# Shaping a minibinder for a Rhodococcus receiver domain protein

The target is a cyclic-phosphate processing receiver domain-containing protein from Rhodococcus.

Target sequence: MLFVDDERPAPDGWALAVDVDDAKLVIAGQILLRDPVAALSLDHDLGYSDTIMPLLIWMRDNEFWPKELYIHTANEDGEEAMLGFIRANAPAGVLRGYGCNFWGTGPDTVIRTWEPRNSR

Starting binder: RRVRIQAEPELRVYYLESPDGWTALAILGRQLDDDGRPTDEPGALYVFPDGSASVLVDGRIIPARMANDASPLDPDAIIEAEV

Predicted starting complex, target first:
Amino acid sequence: MLFVDDERPAPDGWALAVDVDDAKLVIAGQILLRDPVAALSLDHDLGYSDTIMPLLIWMRDNEFWPKELYIHTANEDGEEAMLGFIRANAPAGVLRGYGCNFWGTGPDTVIRTWEPRNSR
Amino acid sequence: RRVRIQAEPELRVYYLESPDGWTALAILGRQLDDDGRPTDEPGALYVFPDGSASVLVDGRIIPARMANDASPLDPDAIIEAEV
């Protein structure tokens, strides 16, 4: 399980990557070990002007999609861009949930389940 | 062609494990130009317990070897692969 965020700590049992280069290193490395990252949770804003979008593009271009993908960003425009990209490019059933405090709040964390794409 | 990567362990080093007991040391680095100078292009290096190595270049995982006698955690380490 991999959590990509430049500020928040990872939830218990999740590995932390603080930027896109670290995330690529872990994702590709786990594929090499024949234990692909099963769950990936992404923040949009990774400091200054850096975003997660280069990682999503890289995953699309190389077909490196996890079994489960989550979004945990407070950036509403970024969330919409990520959802649109994932809907257009990721296999059906990959997107499992999103919400700005998905992992950072107590038992009342709000989660939105994305509808799977049935055409792919 | 040949790709060479200089390890930069001060950036980040990860220990990766699988449930089956497979492990690797993952290291960020920089690709070198033809003159041996670090470029702005990132590279990733994976080192396994048996001493073998692989690199991540252009979304591809390629078998690699140490090009010098340095440890992968040494800033002098150079890894090369045939693409």

All structures and outcomes described here are computed predictions, not laboratory measurements.

## The sheet facing target Leu25

Round 1 makes the binder change Ala44Tyr in strand 4, where alanine only grazes target Leu25. Predicted binding is greatly improved, and the variant becomes the parent. Tyr44 lies against target Asp21, Lys24 and Leu25 and hydrogen-bonds to Asp21, so it probably fills space that alanine leaves empty.

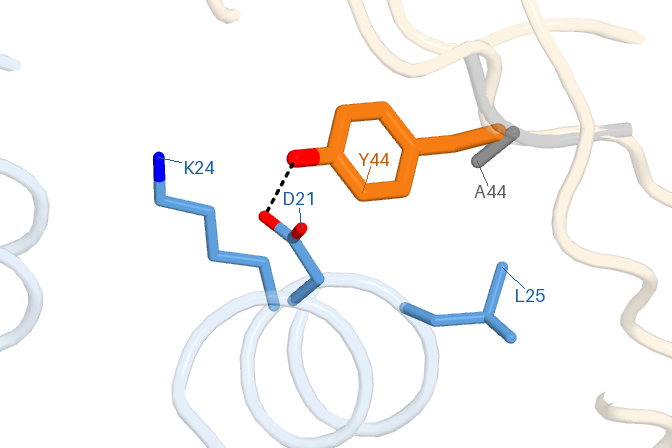
Ala44Tyr, with the old side chain gray, the new one orange, and target Asp21, Lys24 and Leu25 blue. Each close-up shows one of several predicted models, with close polar atoms joined by dashes; the text counts only contacts that most of the models share.

Round 2 tries Ala26Val in strand 3, where alanine rests on target Leu25. The modelled interaction gets much weaker, so the parent stays. No reliable binding arrangement emerges, which suggests that even a small branched side chain is too bulky here.

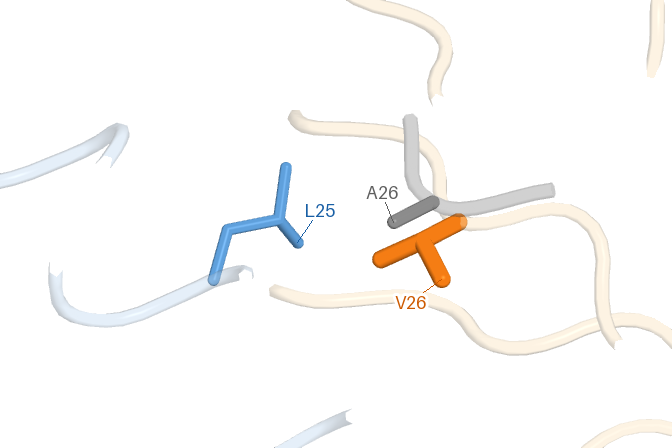
Ala26Val beside target Leu25.

Round 3 tests Tyr14Ile/Tyr44Arg. Tyr14, in strand 2, covers target Asp22, Leu25 and Val26 and hydrogen-bonds to Asp22 and the target's Leu16 backbone; Tyr44 covers target Asp21, Lys24 and Leu25. The variant is a far poorer predicted binder and is dropped. Its placement is uncertain, plausibly because two broad rings disappear together.

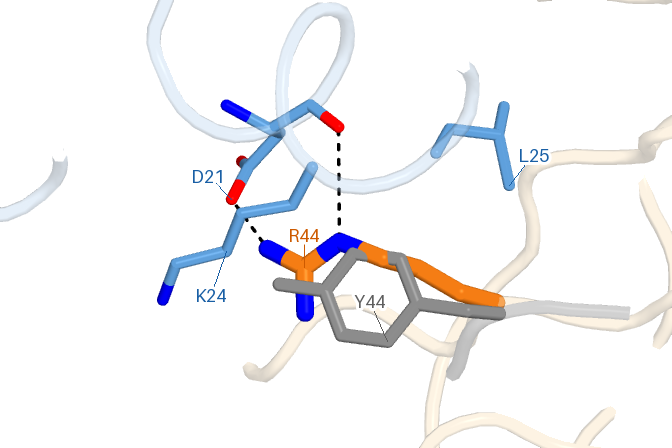
Tyr44Arg near target Asp21, Lys24 and Leu25.

## Along the target helix

Round 4 introduces Thr23Trp at a strand 3 position that brushes target Leu33. Predicted binding is essentially unchanged, and Thr23 stays. Tryptophan makes equally little contact, and although binder Ser18 and Trp22 now reach Leu33, they bring no evident benefit.

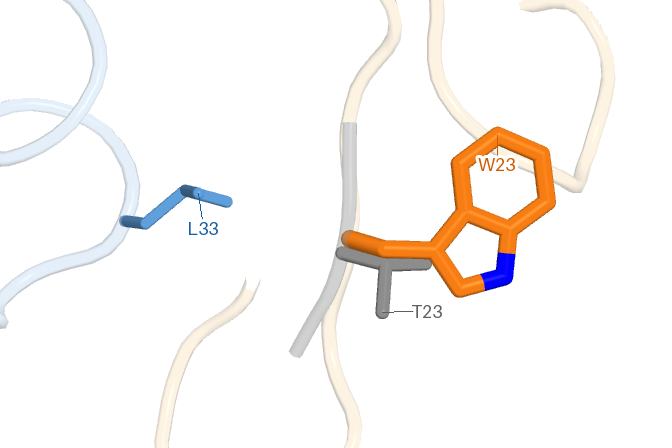
Thr23Trp beside target Leu33.

In round 5, Arg12Ile/Leu16Lys replaces a loop arginine salt-bridged to target Asp19 and Asp22, and a strand 2 leucine lying over target Gly29. The pair is predicted to diminish binding sharply and is discarded. The complex cannot be modelled with confidence; losing the salt bridges or burying a lysine could each be responsible.

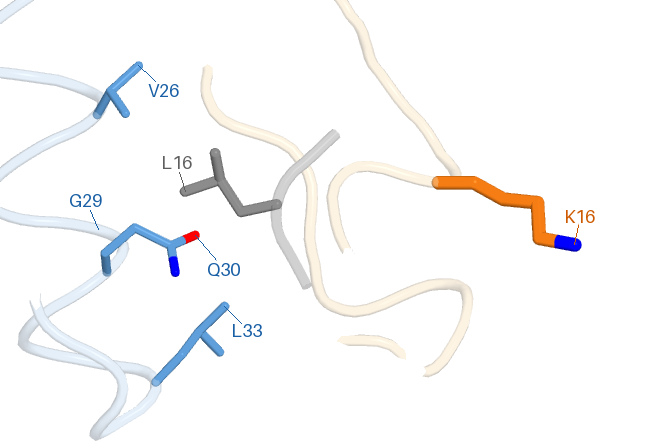
Leu16Lys, overlaid on the parent's pose, with target Val26, Gly29, Gln30 and Leu33.

Round 6 combines Tyr14Ile/Glu17Thr/Ala26Met. Tyr14 spans target Asp22, Leu25 and Val26, the Glu17 backbone hydrogen-bonds to target Gln30, and Ala26 meets Leu25. Predicted binding is greatly reduced, and the parent stands. With no dependable structure, a lost ring and crowding at position 26 are only likely explanations.

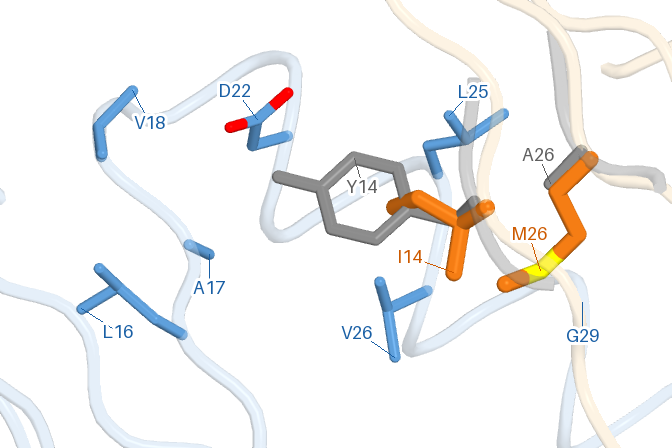
Tyr14Ile/Ala26Met around target Asp22, Leu25, Val26 and Gly29.

## Around target Leu32

Round 7 makes Phe48Leu in strand 4, where the ring leans on target Leu32. The change is predicted to be neutral and is not kept. Leucine only skims target Leu32 and Leu33, while binder Ala24 gains contact with Leu33, so the ring seems dispensable.

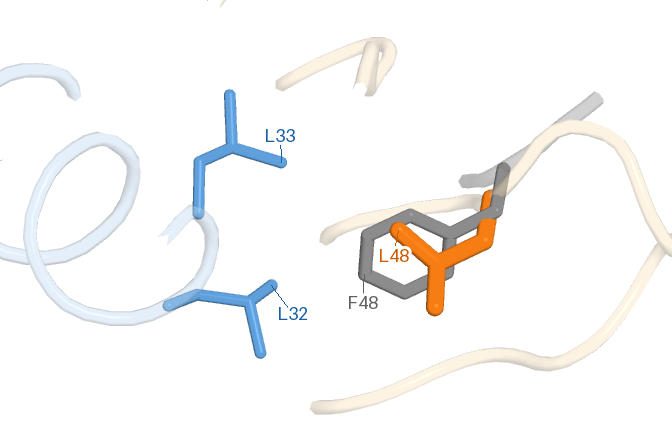
Phe48Leu with target Leu32 and Leu33.

Round 8 tests Ser54Val in strand 5, at the fringe of target Leu32. The modelled interaction stays about as strong, and Ser54 remains. Valine's contact is just as marginal, probably too distant for its hydrophobicity to matter.

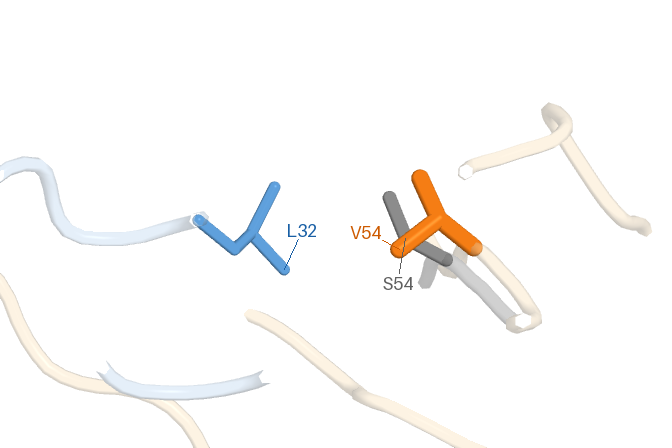
Ser54Val near target Leu32.

## Across the binder's sheet

Round 9 applies Tyr44Gly/Phe48Lys, exchanging one ring on target Asp21, Lys24 and Leu25 and another on Leu32. The result is a poorer predicted binder and is set aside. Lys48 still contacts Leu32, but Gly44 hardly reaches Leu25, and binder Tyr46 loses target Ala28. Thinner coverage of the helix may explain the decline.

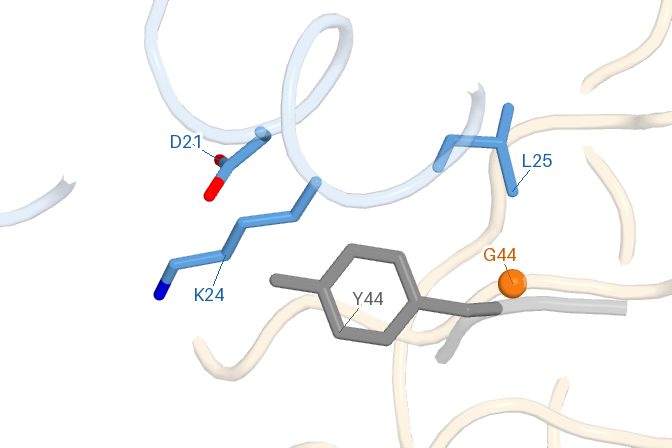
Tyr44Gly opposite target Asp21, Lys24 and Leu25.

Round 10 tries Glu17Leu/Ala26Tyr, at residues that supply a backbone hydrogen bond to target Gln30 and a contact with target Leu25, respectively. The pair is predicted to be strongly deleterious, leaving the parent in place. No convincing complex forms; if valine is too large at position 26, tyrosine probably is too.

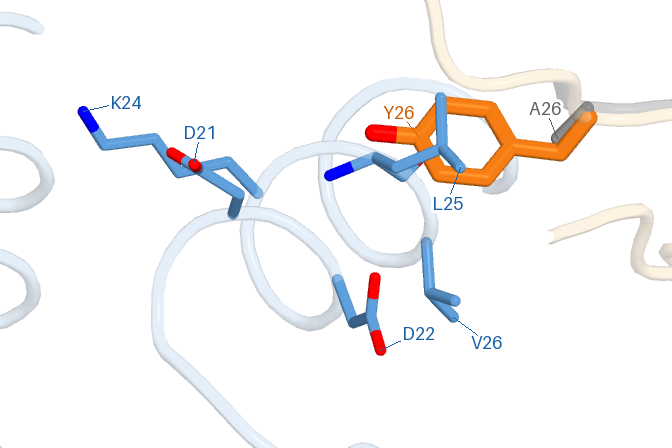
Ala26Tyr, overlaid on the parent's pose, near target Asp21, Asp22 and Leu25.

In round 11, Phe48Arg/Leu56Ile alters the ring on target Leu32 and a strand 5 leucine on target Ala28. Predicted binding is reduced, and neither change is kept. Both contacts persist, and Arg48 adds a hydrogen bond to the Leu32 backbone. The contacts do not explain the loss, though charge beside a hydrophobic patch may be costly.

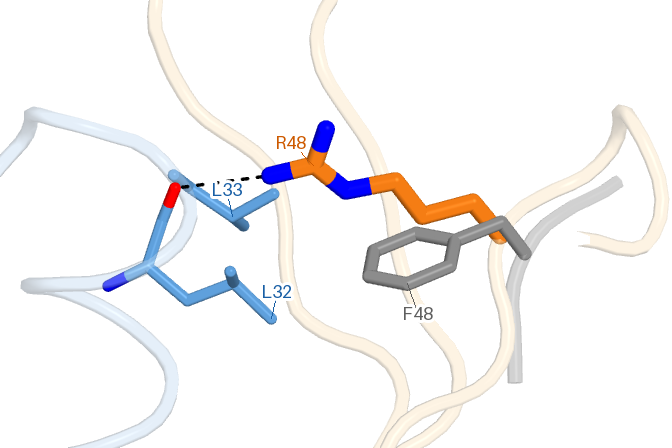
Phe48Arg beside target Leu32 and Leu33.

Round 12 tests Leu16Gln/Pro19Tyr, where the leucine covers target Gly29 and the loop proline meets target Asp35. The modelled interaction gets weaker, so the parent stays. Gln16 hydrogen-bonds to target Gln30, but Tyr19 finds no lasting partner and binder Tyr46 loses its hydrogen bond to the Gly29 backbone. The new polar contact apparently fails to compensate.

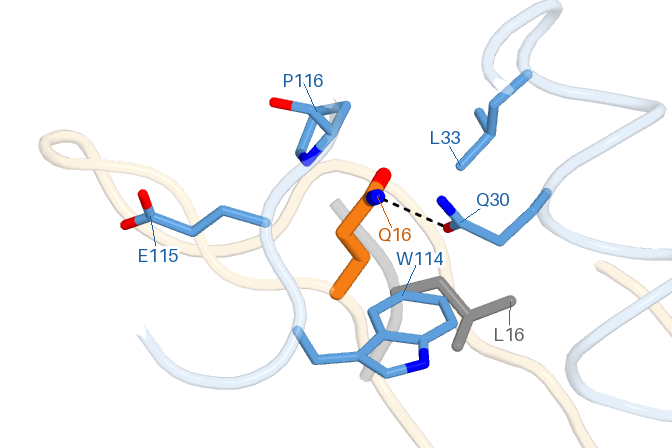
Leu16Gln, with the parent overlaid on the new pose, near target Gln30, Leu33 and Trp114.

Round 13 makes Ala24Leu/Leu28Arg in strand 3, where Ala24 grazes target Leu33 and Leu28 sits against target Asp21. The pair is predicted to boost binding greatly and gives the new parent. Leu24 nestles against target Leu32 and Leu33, and Arg28 forms salt bridges with target Asp19, Asp21 and Asp22, although binder Tyr14 loses its hydrogen bond to Asp22. Both new side chains suit their surroundings, so either or both may drive the gain.

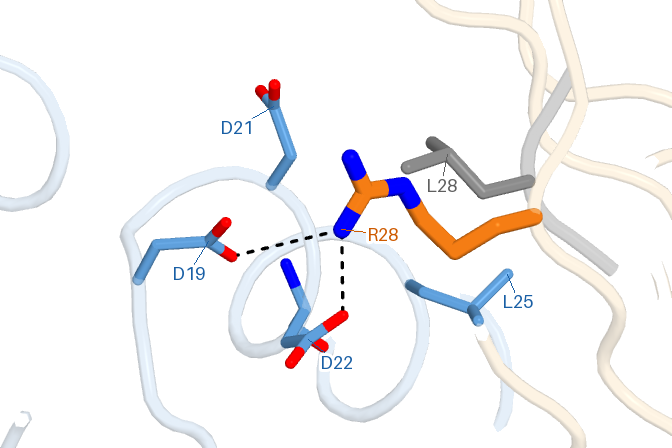
Leu28Arg among target Asp19, Asp21, Asp22 and Leu25.

Round 14 introduces Ile27Arg at a strand 3 position with only a glancing contact to target Leu25. This is a poorer predicted binder, and Ile27 stays. Arg27 gains no partner, while binder Arg12 loses its salt bridge to target Asp22. Positive charge seems useful only where it can reach the acids.

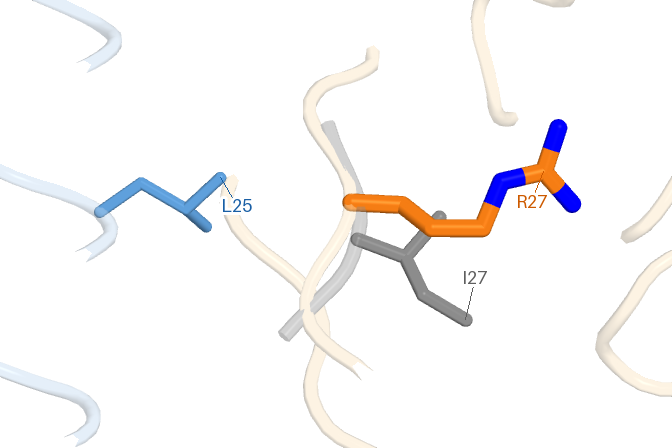
Ile27Arg near target Leu25.

## The rim of the interface

Round 15 combines Glu8Arg/Glu17Ala/Ile61Val. Glu8, in a loop, has no consistent target contact, Glu17 now only brushes target Leu33, and Ile61, in strand 6, touches target Ala28 and Leu32. Predicted binding is improved, and all three changes pass into the parent. Arg8 and Ala17 add no contacts and Val61 keeps only Leu32, so the contacts offer no explanation. Reduced negative charge may suit this acidic target.

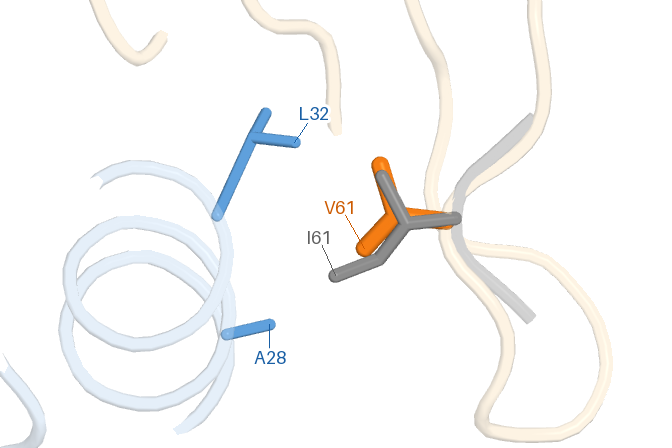
Ile61Val with target Ala28 and Leu32.

## The binder's tyrosines and their neighbors

Round 16 tests Tyr14Arg/Pro19Arg, replacing the ring over target Asp22, Leu25 and Val26 and the proline on target Asp35. The modelled interaction gets far weaker, and the variant is dropped. The arginines form salt bridges with Asp22 and Asp35, respectively, but binder Arg28 loses Asp22 and Leu25. Arg14 may be competing with Arg28 for the same acid.

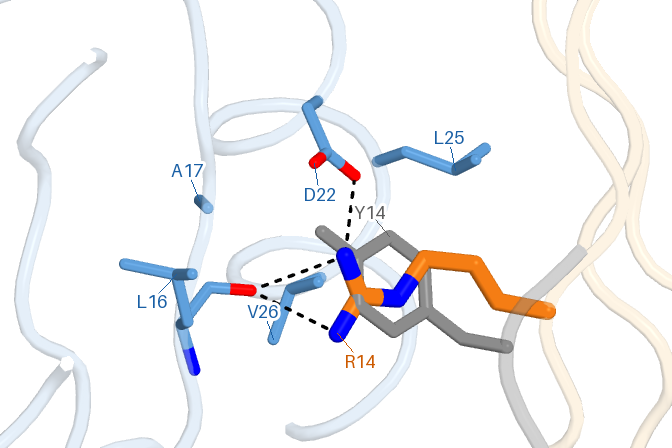
Tyr14Arg near target Leu16, Asp22, Leu25 and Val26.

Round 17 applies Arg12His/Leu16Met/Tyr46Trp. Arg12 pairs with target Asp22, and binder Leu16 covers target Gly29. Tyr46, in strand 4, lies along the target helix and hydrogen-bonds to its backbone at Leu25 and Gly29. The set is predicted to be highly deleterious and is not adopted. Met16 touches more of the target, but His12 trades the salt bridge for a hydrogen bond and Trp46 lacks the bond to Gly29. These specific losses may outweigh the broader contact.

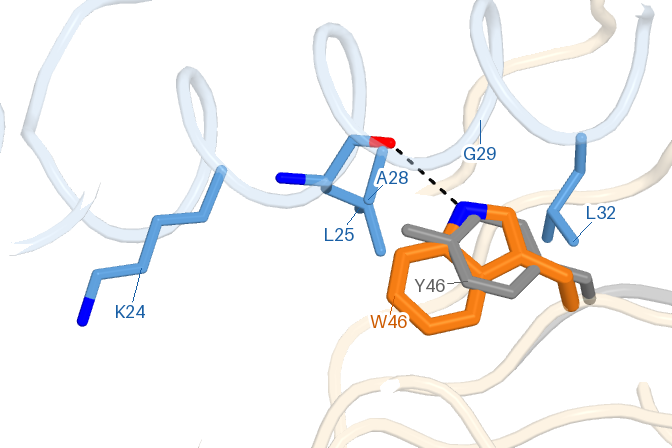
Tyr46Trp along target Leu25, Ala28, Gly29 and Leu32.

Round 18 makes Tyr44Asn/Leu45Tyr in strand 4, where Tyr44 covers target Asp21, Lys24 and Leu25, and Leu45 scarcely reaches Leu25. Predicted binding is reduced, so the parent stands. Asn44 hydrogen-bonds to the Asp21 backbone and keeps Leu25 but loses Lys24, while Tyr45 remains peripheral. A neighboring ring apparently cannot substitute for one at position 44.

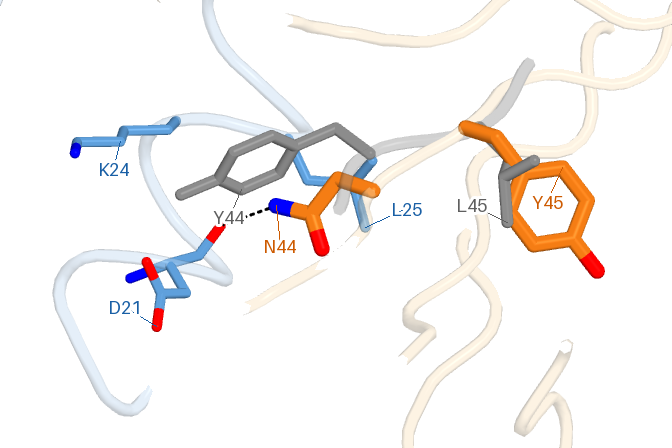
Tyr44Asn/Leu45Tyr with target Asp21, Lys24 and Leu25.

## The whole interface

The best design comes from round 15 and carries Glu8Arg/Glu17Ala/Ala24Leu/Leu28Arg/Ala44Tyr/Ile61Val. It is a far better predicted binder than the start.

Final binder: RRVRIQARPELRVYYLASPDGWTLLAIRGRQLDDDGRPTDEPGYLYVFPDGSASVLVDGRVIPARMANDASPLDPDAIIEAEV

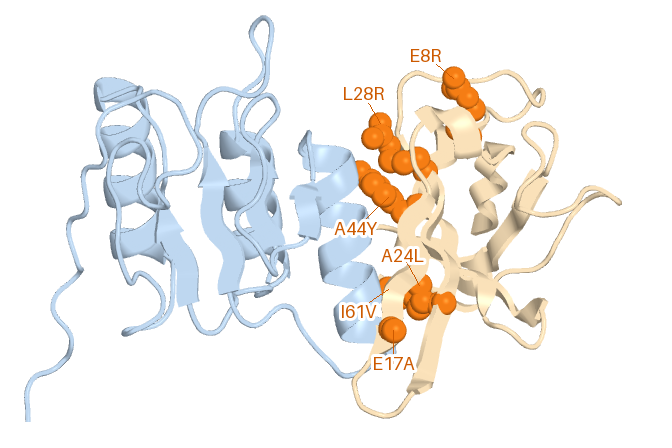
The final complex, with the target pale blue, the binder pale orange, and side chains that differ from the start as orange spheres.

The predictions favor a sheet that covers the target helix from Asp21 to Leu33, with binder tyrosines at 14, 44 and 46 around a small alanine at 26. Single changes support Tyr44 and Ala26 directly; most other preferences are inferred from combined changes. At the acidic end, the models favor binder arginines at 12 and 28. Toward target Gly29, Leu32 and Leu33, they favor hydrophobic binder residues: leucines at 16 and 24, and phenylalanine or leucine at 48. Binder Pro19, Trp22, Leu56 and Val61 line the edge, and less negative charge on the periphery may help.

The predictions argue against bulk at binder position 26, loss of the tyrosines, polar or charged residues at 16 and 48, and arginines that disturb existing salt bridges. Larger side chains at marginal positions such as 23 and 54 bring no predicted gain.